# Mutating a nanobody against ribosomal protein L30

Target, bacterial 50S ribosomal protein L30: MLRIELFRSVIGQHPRNRKTVAALGLRKPHHVLEKEDTPSIRGMIHNVAHMLIVTDLTSGEVIVDARKIKRRTLTRDHKPPETH

Starting binder, a 122-residue nanobody: QVQLQESGGGLVQAGDSLRLSCTTSGSTSDIFSMGWFRQAPGEEREFGASISRDGDTKYADSVKGRFTISRDNAKNTVYLQMNSLKAEDTAVYYCAASLFYNTRRASWWQYWGQGTQVTVSS

The predicted pose of the binder on its target:
Amino acid sequence: MLRIELFRSVIGQHPRNRKTVAALGLRKPHHVLEKEDTPSIRGMIHNVAHMLIVTDLTSGEVIVDARKIKRRTLTRDHKPPETH
Amino acid sequence: QVQLQESGGGLVQAGDSLRLSCTTSGSTSDIFSMGWFRQAPGEEREFGASISRDGDTKYADSVKGRFTISRDNAKNTVYLQMNSLKAEDTAVYYCAASLFYNTRRASWWQYWGQGTQVTVSS
Repeated sequence: MLRIELFRSVIGQHPRNRKTVAALGLRKPHHVLEKEDTPSIRGMIHNVAHMLIVTDLTSGEVIVDARKIKRRTLTRDHKPPETH
Repeated sequence: QVQLQESGGGLVQAGDSLRLSCTTSGSTSDIFSMGWFRQAPGEEREFGASISRDGDTKYADSVKGRFTISRDNAKNTVYLQMNSLKAEDTAVYYCAASLFYNTRRASWWQYWGQGTQVTVSS
């Protein structure tokens, strides 16, 4: 089981990233849910890692933390305009 | 498309030190974490130590204080300094790389070296 938090707003993200976040079932910032640990779920997490905090509930370890990559990730993602 | 090459293994006596090296090549831009796992005969592969791109380190309790993981980005190399070696440290040591933040669970590590034997005699 994985605990997944949407840490960043989808506003200003590429449509592919918004679709991936929606496919994970995350609807709004700070939304938290649990998902089965499958290769498909891991792939989606990797693609939008810059927006998530993910905890592996088997070990209690954080495996994705947007706070650790937020500046470089934002620059890499086409530097979308800030709207807030 | 990441290749890992370990070196530095060998036969040493209890109390000795040994330094392992792991050089990475290929498409390394997505690699977030590097680490070392080890496997004794008949045992599961177990976590040893890891270091993330931002320098955060983790150690198994059994090696904490004796092992130090470090990296040299200019050489694409990760090192494991093993001090105060014990017979229990005898294992094949595997370098590993992950797309994710460093974790103790082997299933989160995508790339593996061939392994290098470390044998500690008493």

The site combined target strand residues (L2, D56, E61, I63), helix residues (R42, H46) and loop residues (T58, S59, I69). The binder met it mostly through CDR3, with help from CDR1's F32 and CDR2's K58.

All structures and binding outcomes here were computed, not measured. Numbering is sequential along each chain, not an antibody scheme. Each candidate was compared with the parent sequence, meaning the best design up to that point.

## W108->Y

Binder W108, in CDR3, lay against target L2, R42, D56 and I63 and hydrogen-bonded to that D56. The variant was predicted to perform far worse than the parent sequence, and the model could not place it reliably. Tyrosine probably covered too little of a patch that suited the broader indole.

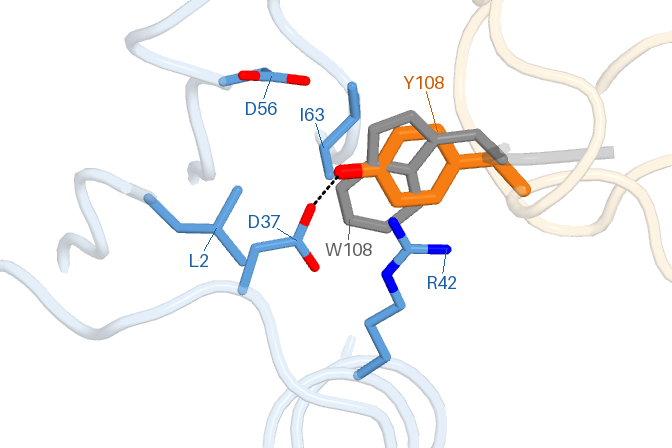
W108->Y, with the old side chain gray, the new one orange, and target L2, D37, R42, D56 and I63 blue. In every panel, a dashed line is a polar contact in that particular model; some don't hold up in repeat predictions, and the text doesn't count them.

## F32->L/R104->K

Binder F32 touched target I69, while CDR3's R104 held target E61 through packing, a salt bridge and a backbone hydrogen bond. The prediction placed this candidate about level with the parent sequence, which was retained.

L32 had no lasting contact, and K104 kept only the backbone bond. This suggested that the I69 contact was dispensable and that a positive charge near E61 might suffice without a steady salt bridge.

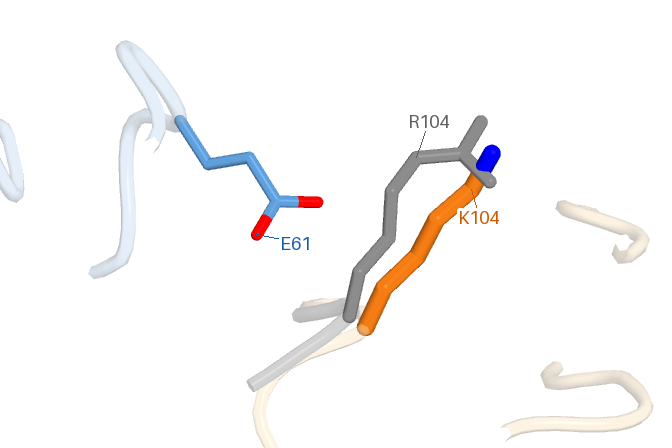
R104->K beside target E61.

## T103->F

Binder T103, in CDR3, hydrogen-bonded to target E61 and rested against I63. In the model, phenylalanine seemed to hurt binding badly, and no dependable pose emerged. It lacks the hydroxyl and was plausibly too bulky this close to the target strand.

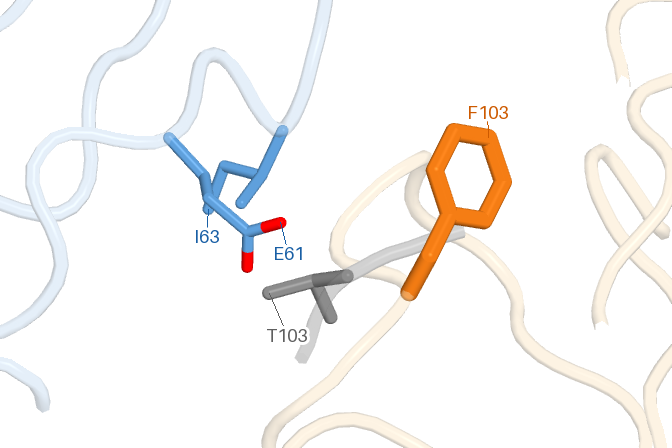
T103->F with target E61 and I63.

## Y101->W/S107->N

In CDR3, Y101 packed against target I63 and paired with it backbone to backbone, while S107 made backbone and side-chain hydrogen bonds to target R42. Predicted affinity was higher, and this became the parent sequence.

The binder shifted. W101 spread across target L2, D37, R42, I45, I63 and V64, hydrogen-bonding to D37, while N107 had no persistent partner. Binder F32 reached target V64, and binder R53 bonded to the backbone of target H46. The larger buried ring may have helped, but neither mutation was isolated here.

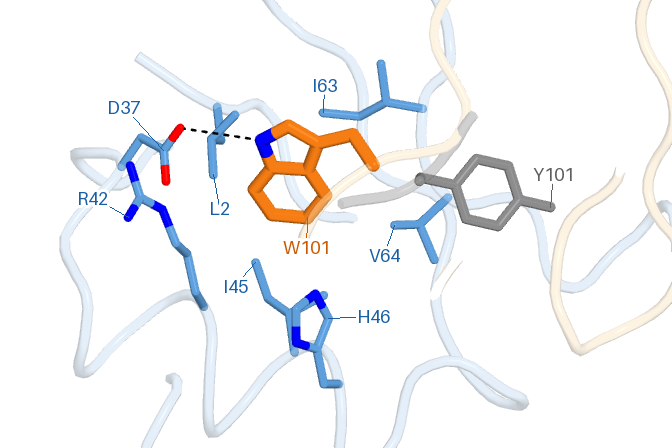
Y101->W, with the old binder laid onto the new pose, among target L2, D37, R42, I45, H46, I63 and V64.

## W101->D

This replaced the ring spanning target L2, D37, R42, I45, I63 and V64 with a small acid. The variant performed better in the prediction and was carried forward with N107.

The pose moved again. D101 restored the backbone pairing with target I63 and formed a salt bridge with K68, on a target helix. Binder D54 also bridged to K68, and binder D30 settled against target H46. Strand pairing combined with charge matching was apparently worth more than broad aromatic contact.

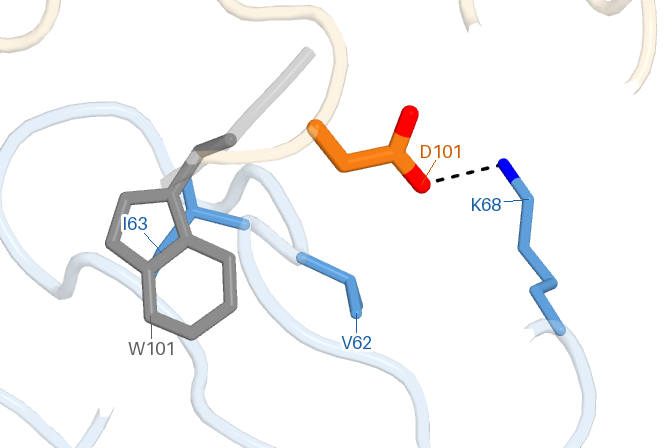
W101->D, with the old binder laid onto the new pose, near target V62, I63 and K68.

## N107->D

In the new pose, binder N107 had a backbone hydrogen bond to target R42. The calculation put aspartate far below the parent sequence.

D107 kept that bond and gained a salt bridge with R42, but it also sat near the target's acidic D37. Binder R105 came close to R42, and binder W108 lost its packing on target D56. Repulsion and disturbed packing probably outweighed the new ion pair.

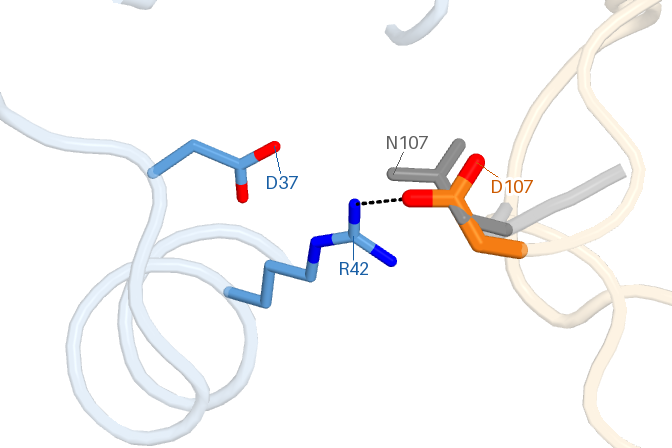
N107->D with target D37 and R42.

## R105->T

Binder R105, in CDR3, lay along target D56, T58 and S59 and formed a salt bridge with that D56. Threonine seemed to damage modelled binding severely.

T105 hydrogen-bonded to target E61 instead, while binder T103 lost its own bond there. The short, neutral side chain presumably lacked both the reach and the charge to hold the target loop.

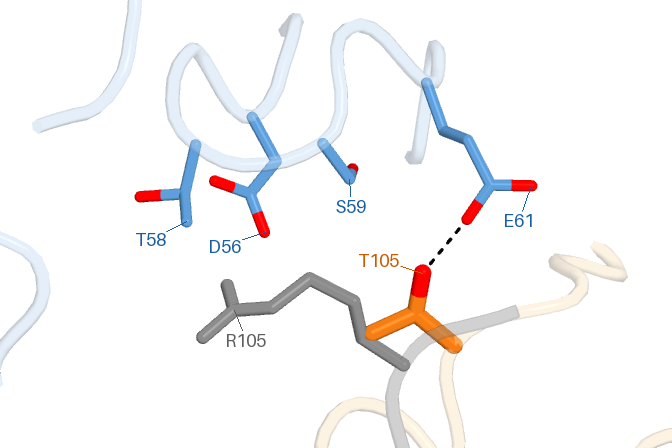
R105->T with target D56, T58, S59 and E61.

## R104->D/N107->G

Binder R104 was salt-bridged to target E61, and N107 bonded through its backbone to target R42. Expected affinity was far lower than the parent sequence's.

G107 kept the backbone bond, but D104 had no stable contact. The pose shifted, bringing binder R105 and W108 to target D37 and breaking a salt bridge between binder D56 and target K68. Putting an acid opposite E61 was a likely cause, though glycine's flexibility could have contributed.

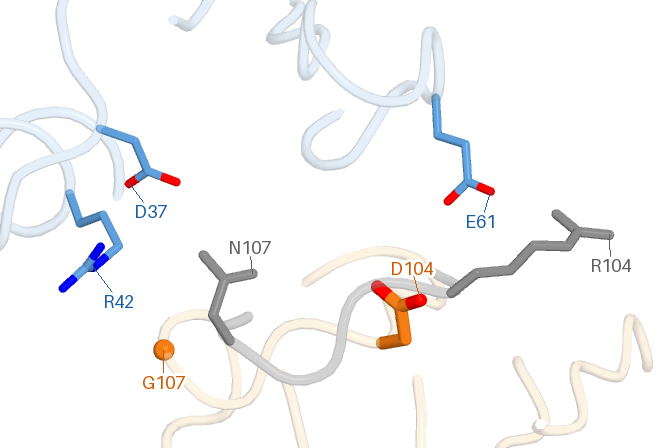
R104->D/N107->G with target D37, R42 and E61.

## D101->Y

Binder D101 paired with the backbone of target I63 and bridged to K68. With the original tyrosine restored, now alongside N107, the candidate was predicted to perform worse than the parent sequence.

Y101 touched target I63, V64 and P81 but made neither polar interaction. The binder moved, and its D30 left target H46 for H78 near the C-terminus. The acid had probably helped fix the loop's position on the strand.

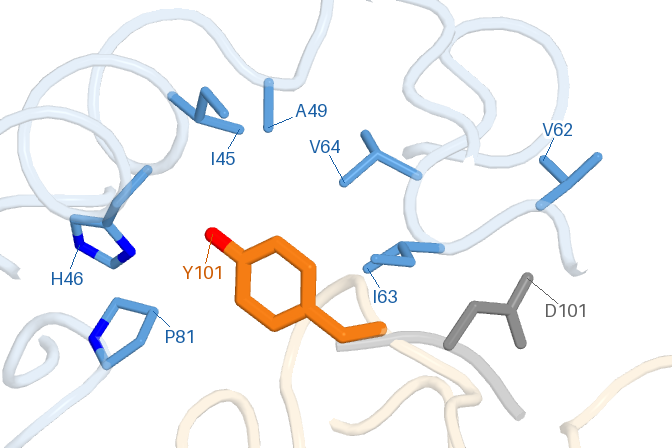
D101->Y among target I45, H46, A49, V62, I63, V64 and P81.

## N107->S

Binder N107 held target R42 only through its backbone. The model placed the return to serine above the parent sequence, and it became the new parent.

S107 kept the backbone bond and added a side-chain hydrogen bond to R42. A small hydroxyl apparently engaged the arginine without bringing a negative charge toward target D37. The gain came even though binder R105 moved near R42 and W108 lost contact with D37.

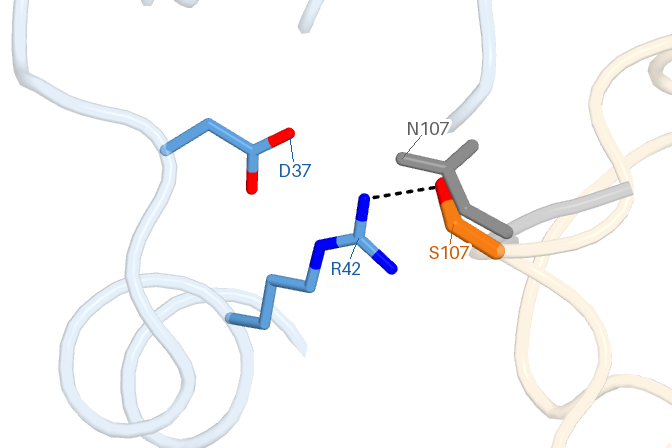
N107->S with target D37 and R42.

## D30->M/F100->Y

Binder D30, in CDR1, touched target H46, and CDR3's F100 nestled among target R42, H46, I63 and V64. The pair seemed to hurt predicted binding.

M30 only grazed H46, and Y100 kept I63 and V64 but lost R42 and H46. Both mutations thus loosened contact with the target helix, a plausible explanation, though their effects could not be separated.

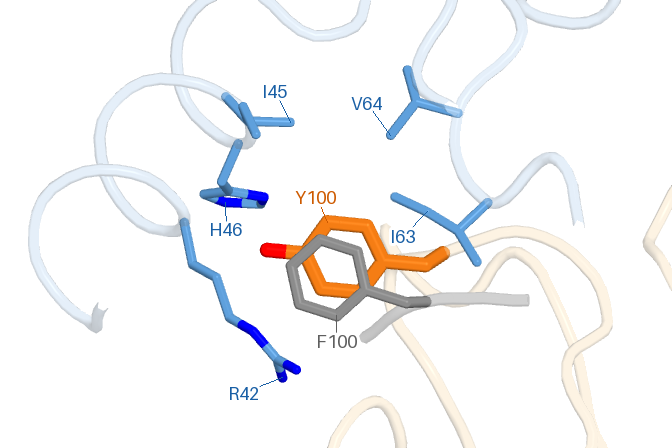
F100->Y among target R42, I45, H46, I63 and V64.

## D101->Q

Here a neutral amide replaced the binder acid that lay on target I63 and bridged to K68. Computed affinity was lower than the parent sequence's.

Q101 kept the backbone pairing and touched target V62 and I63. However, the pose shifted, and both its own salt bridge to K68 and that of binder D56 were gone. Pairing alone seemed insufficient, which pointed to the charge as part of aspartate's advantage.

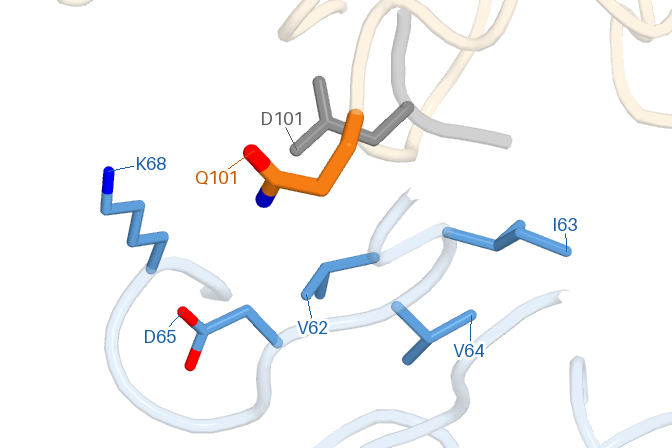
D101->Q with target V62, I63, V64, D65 and K68.

## R105->L

Binder R105 bridged to target D56 and lay along T58 and S59, but also sat near the positive target R42. The leucine variant performed far worse in the model.

L105 touched only S59. As with threonine, losing the long, charged side chain probably cost much more than any relief from repulsion could repay.

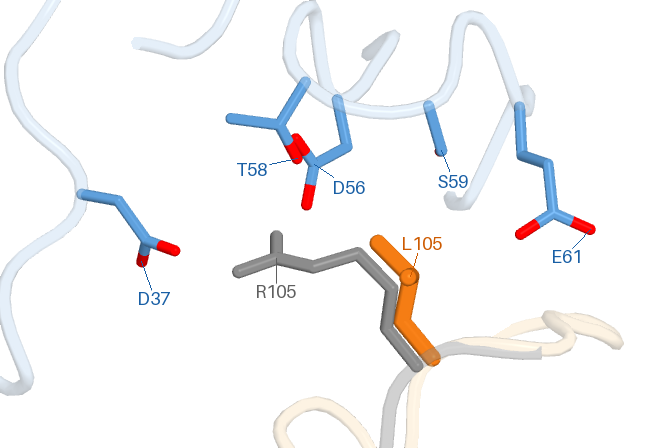
R105->L with target D37, D56, T58, S59 and E61.

## R104->A

This trimmed away the binder side chain that packed against and bridged to target E61. The prediction put it far below the parent sequence.

A104 kept only the backbone bond. Elsewhere, binder D54 lost target K68, F100 lost target I63, and W108 traded target D56 for D37. The earlier lysine variant had the same lone bond yet held level, so a long, positive side chain probably mattered here.

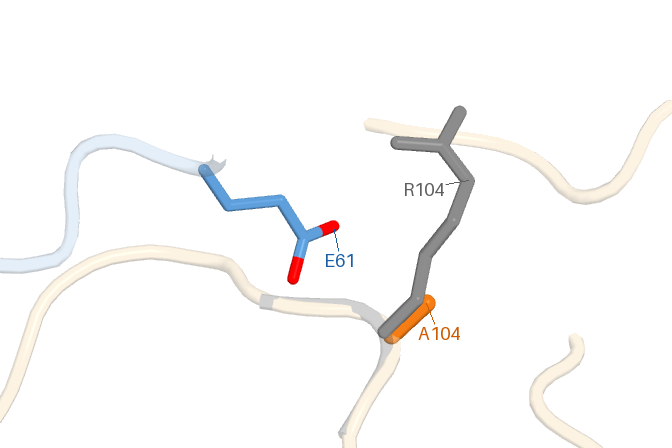
R104->A, with the old binder laid onto the new pose, beside target E61.

## N102->I

Binder N102, in CDR3, only brushed target E61 and V62. Isoleucine appeared to harm predicted binding greatly, leaving no trustworthy pose.

Such faint contacts did not explain the result. Asparagine may have supported a loop shape that a beta-branched residue adopts poorly.

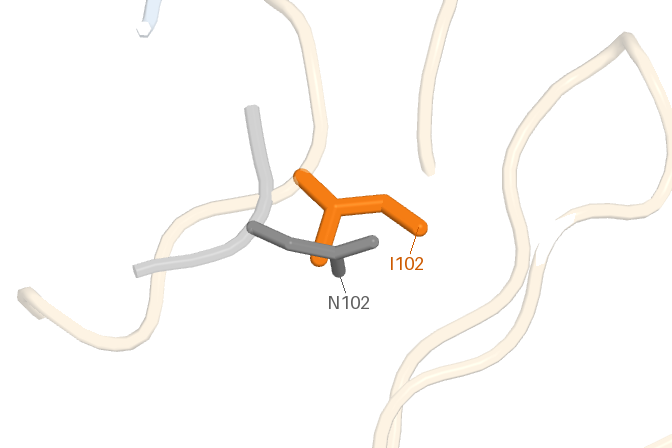
N102->I, with no target residue close enough to be drawn.

## R104->N/S107->E

Binder R104 gripped target E61, and S107 hydrogen-bonded to target R42. Modelled affinity was far lower, and the candidate could not be positioned with confidence.

It removed the positive charge at 104 and put an acid at 107. Similar changes had each fared badly alone, so either or both could have been responsible.

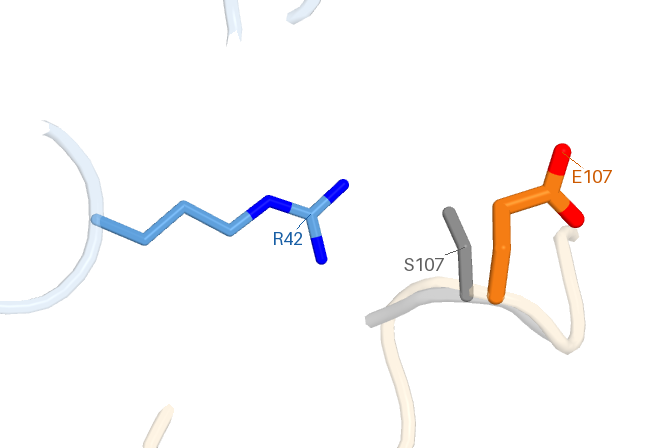
S107->E, with the variant laid onto the earlier design's pose, beside target R42.

## F32->L/D101->F

In this parent sequence, binder F32 rested on target K68, while D101 bridged to K68 and paired with target I63. The variant was predicted to perform far worse.

L32 just skimmed target I69. F101 kept the backbone pairing and touched target I63, V64, D65 and K68, but the salt bridges to K68 from binder positions 54, 56 and 101 all vanished. Losing that network was the likelier cause, although F32->L, tolerated in an earlier background, may have mattered now.

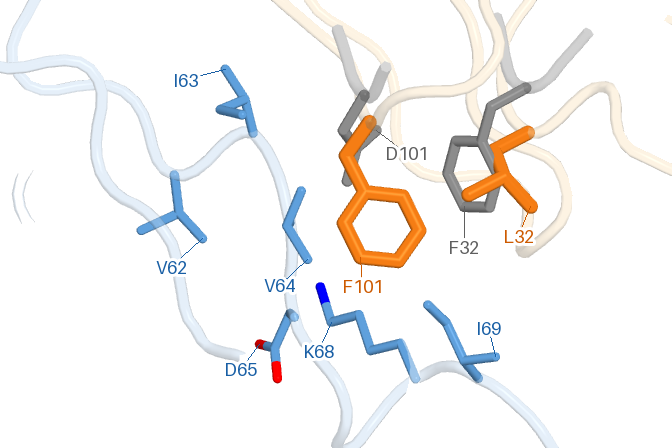
F32->L/D101->F with target V62, I63, V64, D65, K68 and I69.

## The resulting design

The best design was the one produced by N107->S: QVQLQESGGGLVQAGDSLRLSCTTSGSTSDIFSMGWFRQAPGEEREFGASISRDGDTKYADSVKGRFTISRDNAKNTVYLQMNSLKAEDTAVYYCAASLFDNTRRASWWQYWGQGTQVTVSS

It differed from the start only by Y101->D, since position 107 had returned to serine. Its interface was modelled with confidence, and its predicted binding was far better than the starting nanobody's.

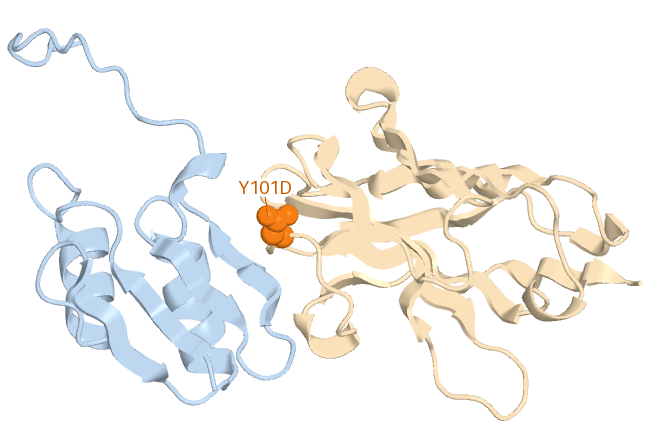
The whole final complex, with the target pale blue, the binder pale orange and the side chain that differs from the start as orange spheres.

## What this target wants from a binder

The predictions favored a CDR3 laid along the target strand from E61 to V64, with matching charges on either side. Aspartate at binder 101 paired with the backbone of target I63 and joined binder D54 and D56 around target K68. Long, positive side chains suited binder 104 and 105, facing target E61 and D56. Arginine worked at both, and lysine appeared tolerable at 104.

Tryptophan was preferred at binder 108, over target L2 and I63, and serine at 107, beside target R42. The model also favored keeping T103 and N102 and, less certainly, F100 against the target helix.

The changes to avoid were shortening and neutralizing 104 or 105, shrinking the ring at 108, putting large hydrophobic residues at 102 or 103, and giving up the acid at 101. An acid at 107 was also disfavored, probably because target D37 lay close to its intended partner, R42.